# Side-chain swaps in a minibinder against an Aureimonas protein

The target was a transporter-associated domain-containing protein from unclassified Aureimonas.

Target sequence: MRPAEAVSSAKRGIAELFVGESIQNLGLEEIEYSDDERVWHITLGFSRPWDDRRGLSNLLGADALANRHYRVVKVRDEDGAIISVKLRELN

Starting binder sequence: SLEDFEEKLEELKLNTLVKALNLLRAIKASDKKDIKKTKKKLDKIFDEGVSEFEKLFDEFDVSDEDAEEFIEYFREQFNALYDYVIKNQ

Here is the predicted structure of the unmutated complex.
Amino acid sequence: MRPAEAVSSAKRGIAELFVGESIQNLGLEEIEYSDDERVWHITLGFSRPWDDRRGLSNLLGADALANRHYRVVKVRDEDGAIISVKLRELN
Amino acid sequence: SLEDFEEKLEELKLNTLVKALNLLRAIKASDKKDIKKTKKKLDKIFDEGVSEFEKLFDEFDVSDEDAEEFIEYFREQFNALYDYVIKNQ
Repeated sequence: MRPAEAVSSAKRGIAELFVGESIQNLGLEEIEYSDDERVWHITLGFSRPWDDRRGLSNLLGADALANRHYRVVKVRDEDGAIISVKLRELN
Repeated sequence: SLEDFEEKLEELKLNTLVKALNLLRAIKASDKKDIKKTKKKLDKIFDEGVSEFEKLFDEFDVSDEDAEEFIEYFREQFNALYDYVIKNQ
């Protein structure tokens, strides 16, 4: 699939997975294709109003309070399926 | 650390929701829908996710009150995903 199609699949997947939250400003941060896996690694950024993170007040930390959240979406090249969504590692 | 706990919890939550999403998309693409079988599979995905959450809660000494609050929040997210995918085809 084309890079733009992989990004669209990743954005739709994030919207569906975070449907219970009011995410805003969903945008592409980074894109990489893994030949070995035949998978797109799509890094998306978005914002969440802090008051929409109900039920987790005592478990929240610095990431939950950040202005912008980043998730790495793995999209299978063959069919655009969402393989996984993980937090971006910031070393 | 608290940051490690948050990352692990979020990733467990997302992994569980991705499994549910893929099941719901596969069932929607099929001409043959078995609502009872689908709900049974979704219940299993949810229960297995909760089991993994509880292991993490034990590892980080999360109180029962906080654990129940998270599981209720997760149930709301899980149900919202179901409603969204099924209704918005």

All structures and outcomes described here were computed, and none was measured.

## Trial 1: glutamate 6 to histidine, leucine 17 to phenylalanine, leucine 21 to lysine

These helix 1 swaps greatly reduced predicted binding, so the starting sequence remained the working design. Lys21 formed a salt bridge with target Glu16 but left target Leu17, possibly a poor trade for hydrophobic packing. His6 reached target residues 58–61, and binder position 17 stayed peripheral.

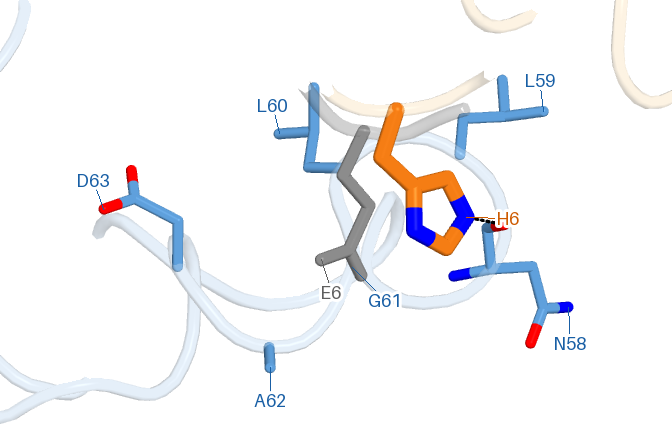
Glutamate 6 (gray) to histidine (orange), with target Asn58 through Asp63 in blue. Only one of the repeated predictions is pictured each time, with dashes for its possible hydrogen bonds; some don't hold up in repeat predictions, and the text doesn't count them.

## Trial 2: arginine 25 to proline, glutamate 69 to glutamine, tyrosine 84 to tryptophan

The modelled interface deteriorated sharply, and the binder could not be placed reliably. Arg25 had paired with target Glu16. Proline removed that charge and may have distorted helix 1, although its effect was not isolated.

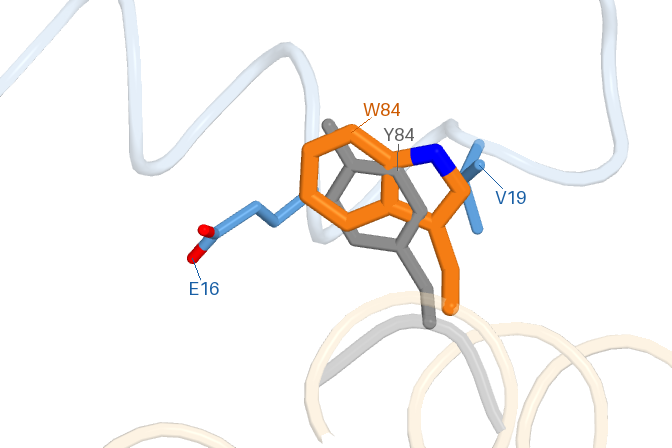
Tyrosine 84 to tryptophan, with target Glu16 and Val19.

## Trial 3: leucine 2 to phenylalanine, glutamate 7 to alanine, leucine 14 to valine

Predicted binding was reduced. In helix 1, Val14 kept target Val85 but lost target Phe18, and Ala7 scarcely reached target Leu87. These shorter side chains probably cost more than Phe2 gained against target Leu59 and Leu60.

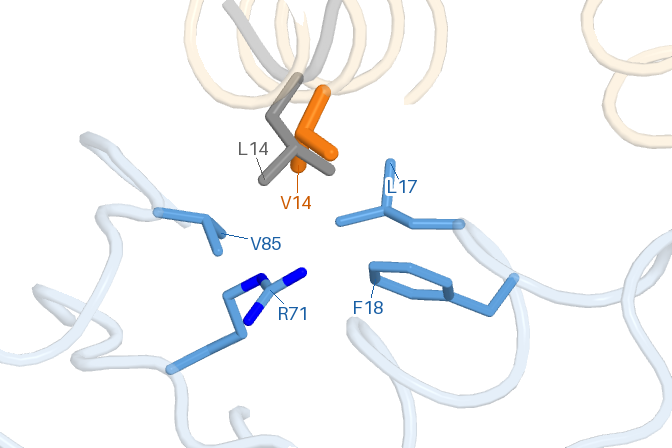
Leucine 14 to valine, with target Phe18 and Val85.

## Trial 4: phenylalanine 5 to leucine, glutamate 6 to isoleucine, glutamate 11 to aspartate

A large reduction in predicted binding followed. Ile6 replaced Phe5 against target Leu59. Asp11, one carbon shorter than glutamate, lost the hydrogen bond to the backbone of target Leu87, suggesting that reach mattered there.

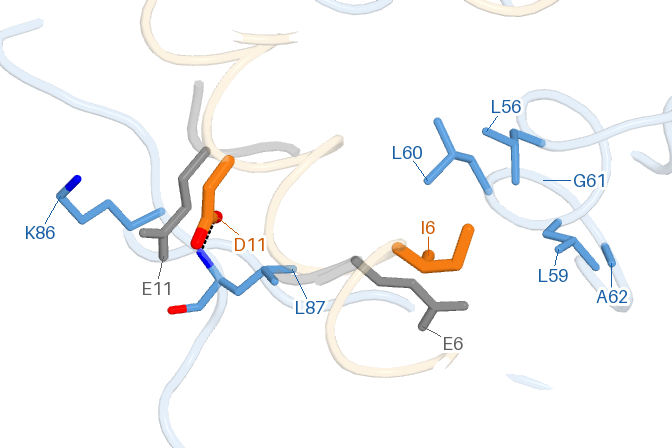
Glutamate 6 to isoleucine and glutamate 11 to aspartate, with target Leu59, Lys86 and Leu87.

## Trial 5: glutamate 10 to arginine, phenylalanine 70 to isoleucine

This pair severely reduced predicted binding and left the binder's position uncertain. Glu10 had formed a salt bridge with target Arg71, which arginine would be expected to repel. Phe70, in helix 3, had rested against target Leu56.

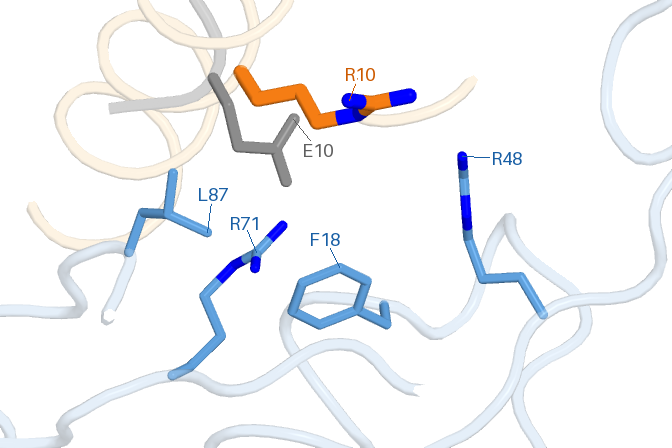
Glutamate 10 to arginine, with target Arg48 and Arg71.

## Trial 6: glutamate 10 to leucine, phenylalanine 70 to valine, glutamine 77 to phenylalanine

Again the modelled interface deteriorated greatly, with no dependable arrangement of the chains. Neutral Leu10 could not replace the salt bridge to target Arg71, but the two helix 3 swaps may also have contributed.

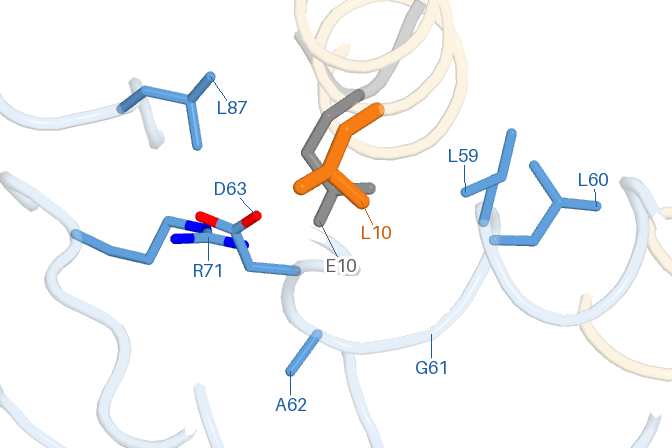
Glutamate 10 to leucine, with target Arg71 and Leu87.

## Trial 7: leucine 2 to arginine, glutamate 11 to glutamine

Predicted binding improved, and both swaps entered the working design. Gln11 hydrogen-bonded to the target backbone at both Val85 and Leu87, where glutamate had bonded only to Leu87. An amide can donate as well as accept hydrogen bonds, which plausibly suited this strand. Arg2 only grazed the target.

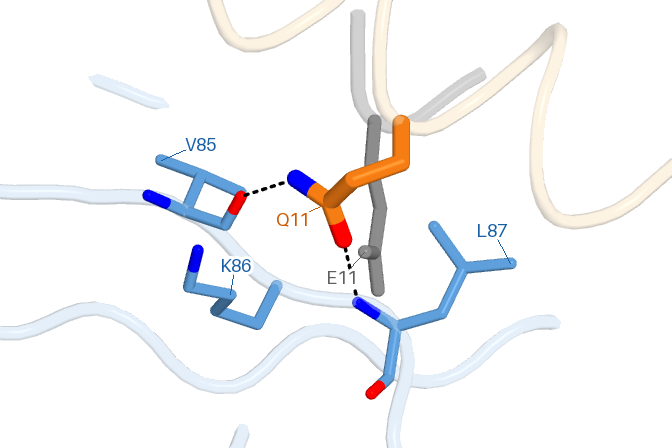
Glutamate 11 to glutamine, with target Val85, Lys86 and Leu87.

## Trial 8: valine 18 to isoleucine, asparagine 22 to phenylalanine, glutamine 77 to tyrosine

Predicted binding was strongly reduced. Ile18 and Tyr77 touched more target residues, but Phe22 lost asparagine's hydrogen bond to the backbone of target Ile82, and Gln11 lost its bond to target Leu87. The added packing apparently did not compensate.

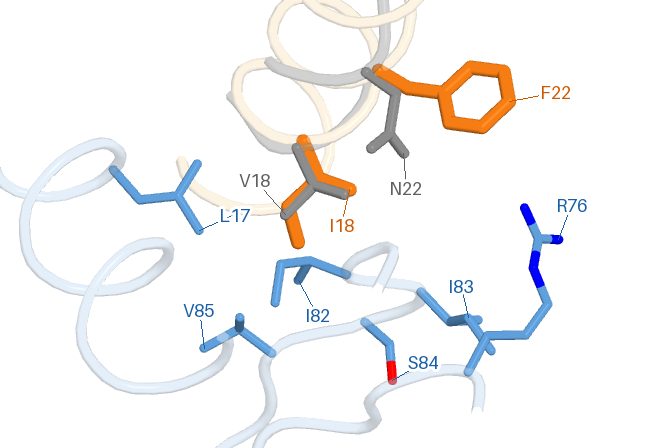
Valine 18 to isoleucine and asparagine 22 to phenylalanine, with target Leu17, Ile82 and Val85.

## Trial 9: glutamate 7 to arginine, phenylalanine 70 to tyrosine, tyrosine 84 to phenylalanine

The modelled interface improved, and all three swaps were carried forward. The longer Arg7 kept target Leu87, reached target Leu90 and hydrogen-bonded to the backbone of target Arg88, a possible source of the gain. In helix 3, Tyr70 kept target Leu59 but not Leu56, while Phe84 preserved tyrosine's contacts.

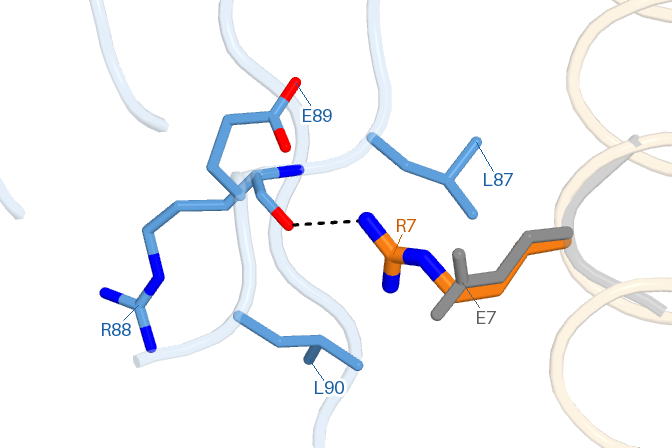
Glutamate 7 to arginine, with target Leu87 through Leu90.

## Trial 10: tyrosine 73 to serine, glutamine 77 to methionine, phenylalanine 84 to methionine

These helix 3 swaps reduced predicted binding. The binder shifted, perhaps because Tyr73's hydrogen bond to target Glu21 and Gln77's to the backbone of target Gly20 vanished together. Met84 still lay against target Glu16 and Val19.

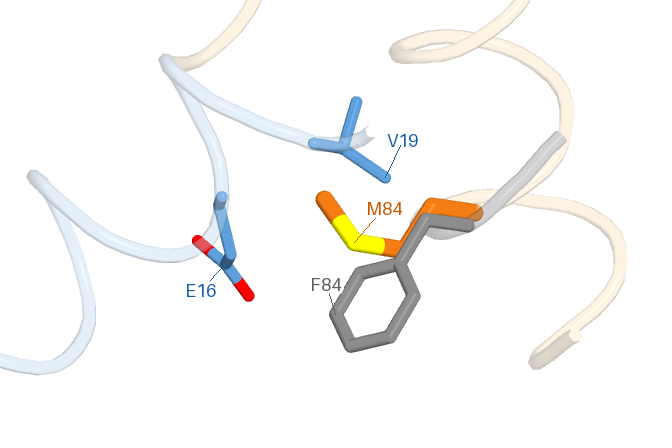
Phenylalanine 84 to methionine, with target Glu16 and Val19.

## Trial 11: glutamate 69 to asparagine, tyrosine 70 to valine, alanine 80 to glutamine

Predicted binding was essentially unchanged, and the working design stood. Positions 69 and 70 gave up contact with target Gly55, Leu56 and Leu59, while position 80 remained marginal. This tolerance of Val70 suggested that the other swaps had mattered more in trial 6.

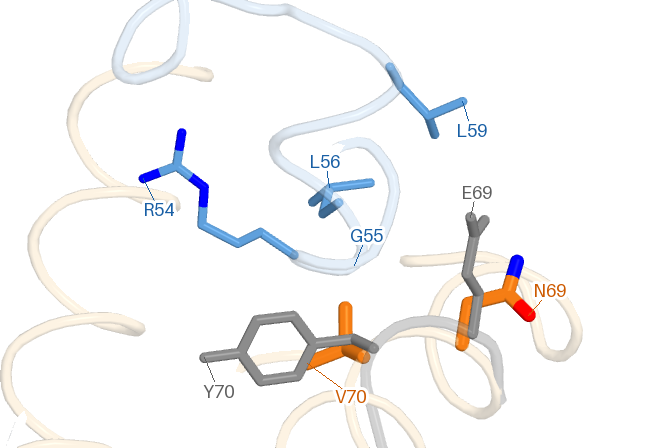
Tyrosine 70 to valine and glutamate 69 to asparagine, with target Gly55, Leu56 and Leu59.

## Trial 12: lysine 13 to phenylalanine, leucine 17 to valine, aspartate 66 to tyrosine

The swaps left predicted binding about the same and were not kept. Phe13 lost lysine's salt bridge to target Glu21. Possible offsets were binder Val17 meeting target Leu17, and Tyr66 bonding to the backbone of target Leu59 in place of aspartate's bond to target Asn58.

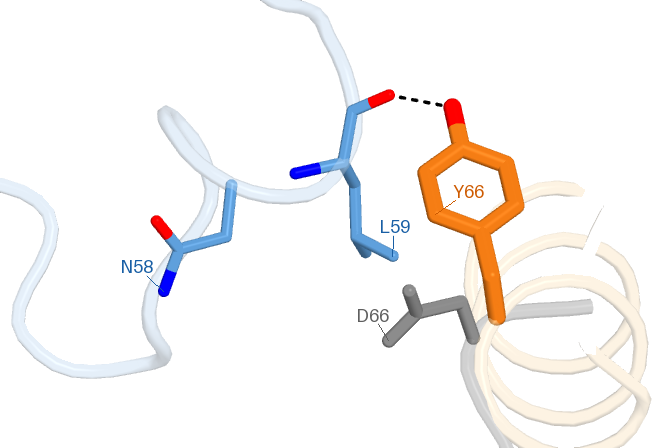
Aspartate 66 to tyrosine, with target Asn58 and Leu59.

## Trial 13: valine 18 to leucine, arginine 25 to leucine, glutamate 69 to lysine

With predicted binding virtually unchanged, the working design was retained. Leu18 stayed against target Leu17, and Lys69 made little contact. Replacing Arg25 removed both an attraction to target Glu16 and a likely repulsion from target Arg12, which may have cancelled out.

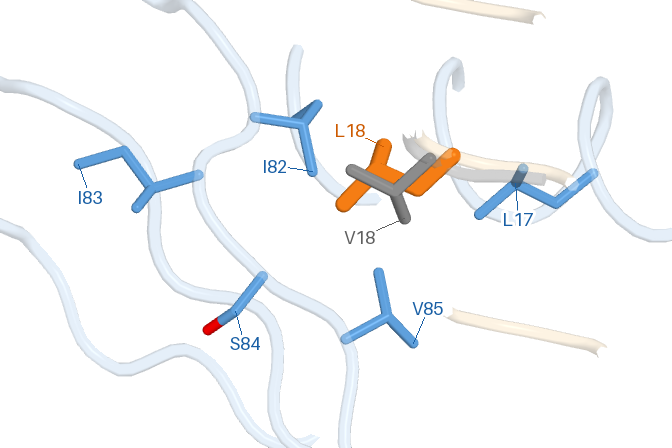
Valine 18 to leucine, with target Leu17, Ile82 and Ser84.

## Trial 14: phenylalanine 5 to leucine, glutamate 6 to glycine, glutamine 77 to valine

Predicted binding improved, making this the working design. Glu6 had sat near target Asp63, and its removal may have relieved repulsion and allowed the new salt bridge between binder Arg7 and that aspartate. Binder Leu9 took over from Phe5 against target Leu59. Val77 traded glutamine's hydrogen bond for packing against target Glu21.

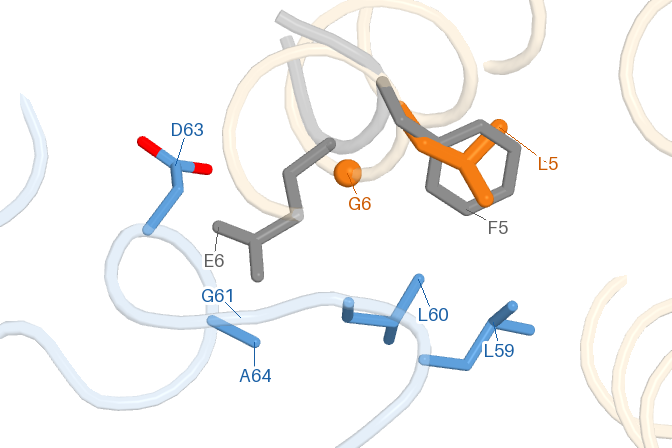
Glutamate 6 to glycine and phenylalanine 5 to leucine, with target Leu59, Leu60 and Asp63.

## Trial 15: arginine 7 to tyrosine, glutamate 10 to valine, lysine 13 to phenylalanine

The modelled interface deteriorated severely. Helix 1 lost salt bridges from Arg7 to target Asp63, Glu10 to target Arg48 and Arg71, and Lys13 to target Glu21. Since Phe13 had been tolerated in trial 12, the first two swaps were the likelier causes.

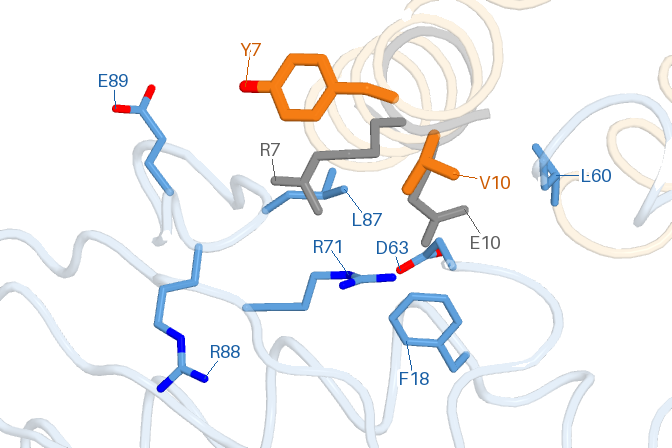
Glutamate 10 to valine and arginine 7 to tyrosine, with target Asp63, Arg71 and Leu87.

## Trial 16: lysine 28 to valine, serine 51 to lysine

No appreciable change in predicted binding resulted, and neither swap was adopted. These positions, in helices 1 and 2, lacked consistent target contact both before and after.

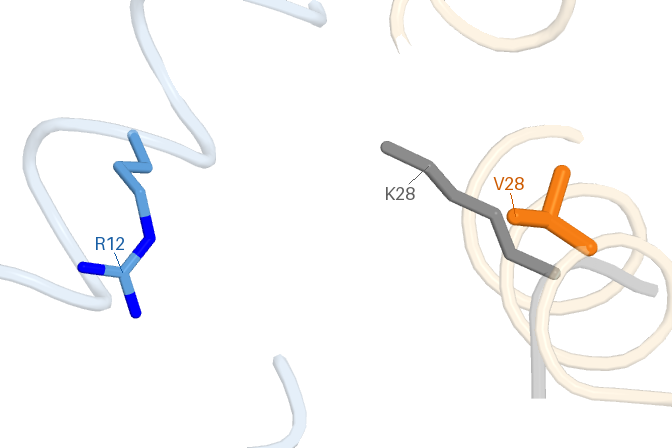
Lysine 28 to valine, with target Arg12.

## Trial 17: glutamine 11 to leucine, leucine 21 to histidine, valine 62 to isoleucine

This combination reduced predicted binding. Leu11 could not form glutamine's hydrogen bonds to the target strand, a likely cause. His21 bonded to target Glu16 but put a polar ring against target Leu17, while Ile62, in a loop, kept contact with target Leu59.

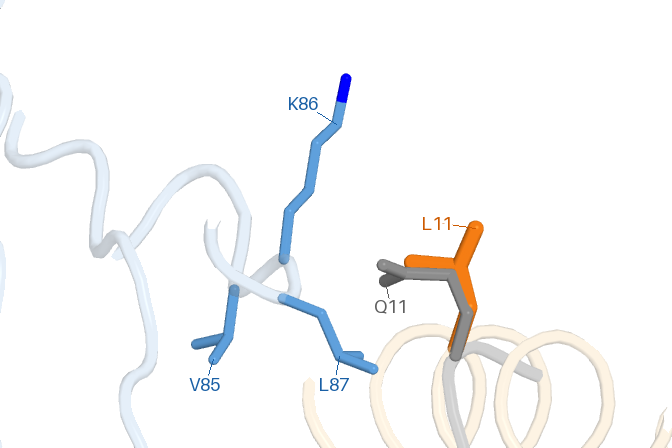
Glutamine 11 to leucine, with target Val85, Lys86 and Leu87.

## The resulting design and the target's preferences

The best design came from trial 14 and combined the swaps of trials 7, 9 and 14. Its interface was modelled with confidence, and its predicted binding was greatly improved over the start.

Final binder sequence: SREDLGRKLEQLKLNTLVKALNLLRAIKASDKKDIKKTKKKLDKIFDEGVSEFEKLFDEFDVSDEDAEEYIEYFREVFNALYDFVIKNQ

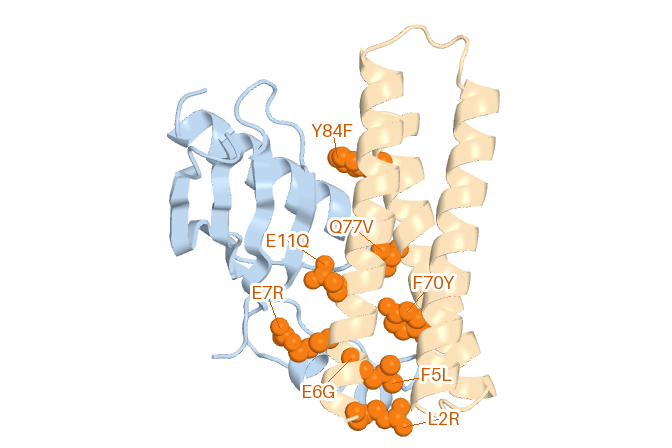
The whole final complex, with the target pale blue, the binder pale orange and side chains that differ from the start as orange spheres.

The predictions favored a binder whose helix 1 matched the target's charges and exposed backbone, although grouped swaps made each position's role an inference. That meant arginine at 7 for target Asp63 and the Arg88 backbone, glutamate at 10 for target Arg48 and Arg71, and amides at 11 and 22 for the target backbone at Val85, Leu87 and Ile82. Aliphatic residues at 14, 18 and 21 covered target Leu17, Phe18 and Val85, and a small, uncharged residue appeared to suit position 6. In helix 3, the favored design set Tyr73 and Val77 against target Glu21, and Phe84 against target Glu16 and Val19.

Predicted binding fell in designs that removed the acid at 10, shortened 11 or 14, made 11 or 22 hydrophobic, made 21 polar, or introduced proline at 25 or serine at 73. Binder positions 13, 28, 51, 69 and 70 appeared more tolerant.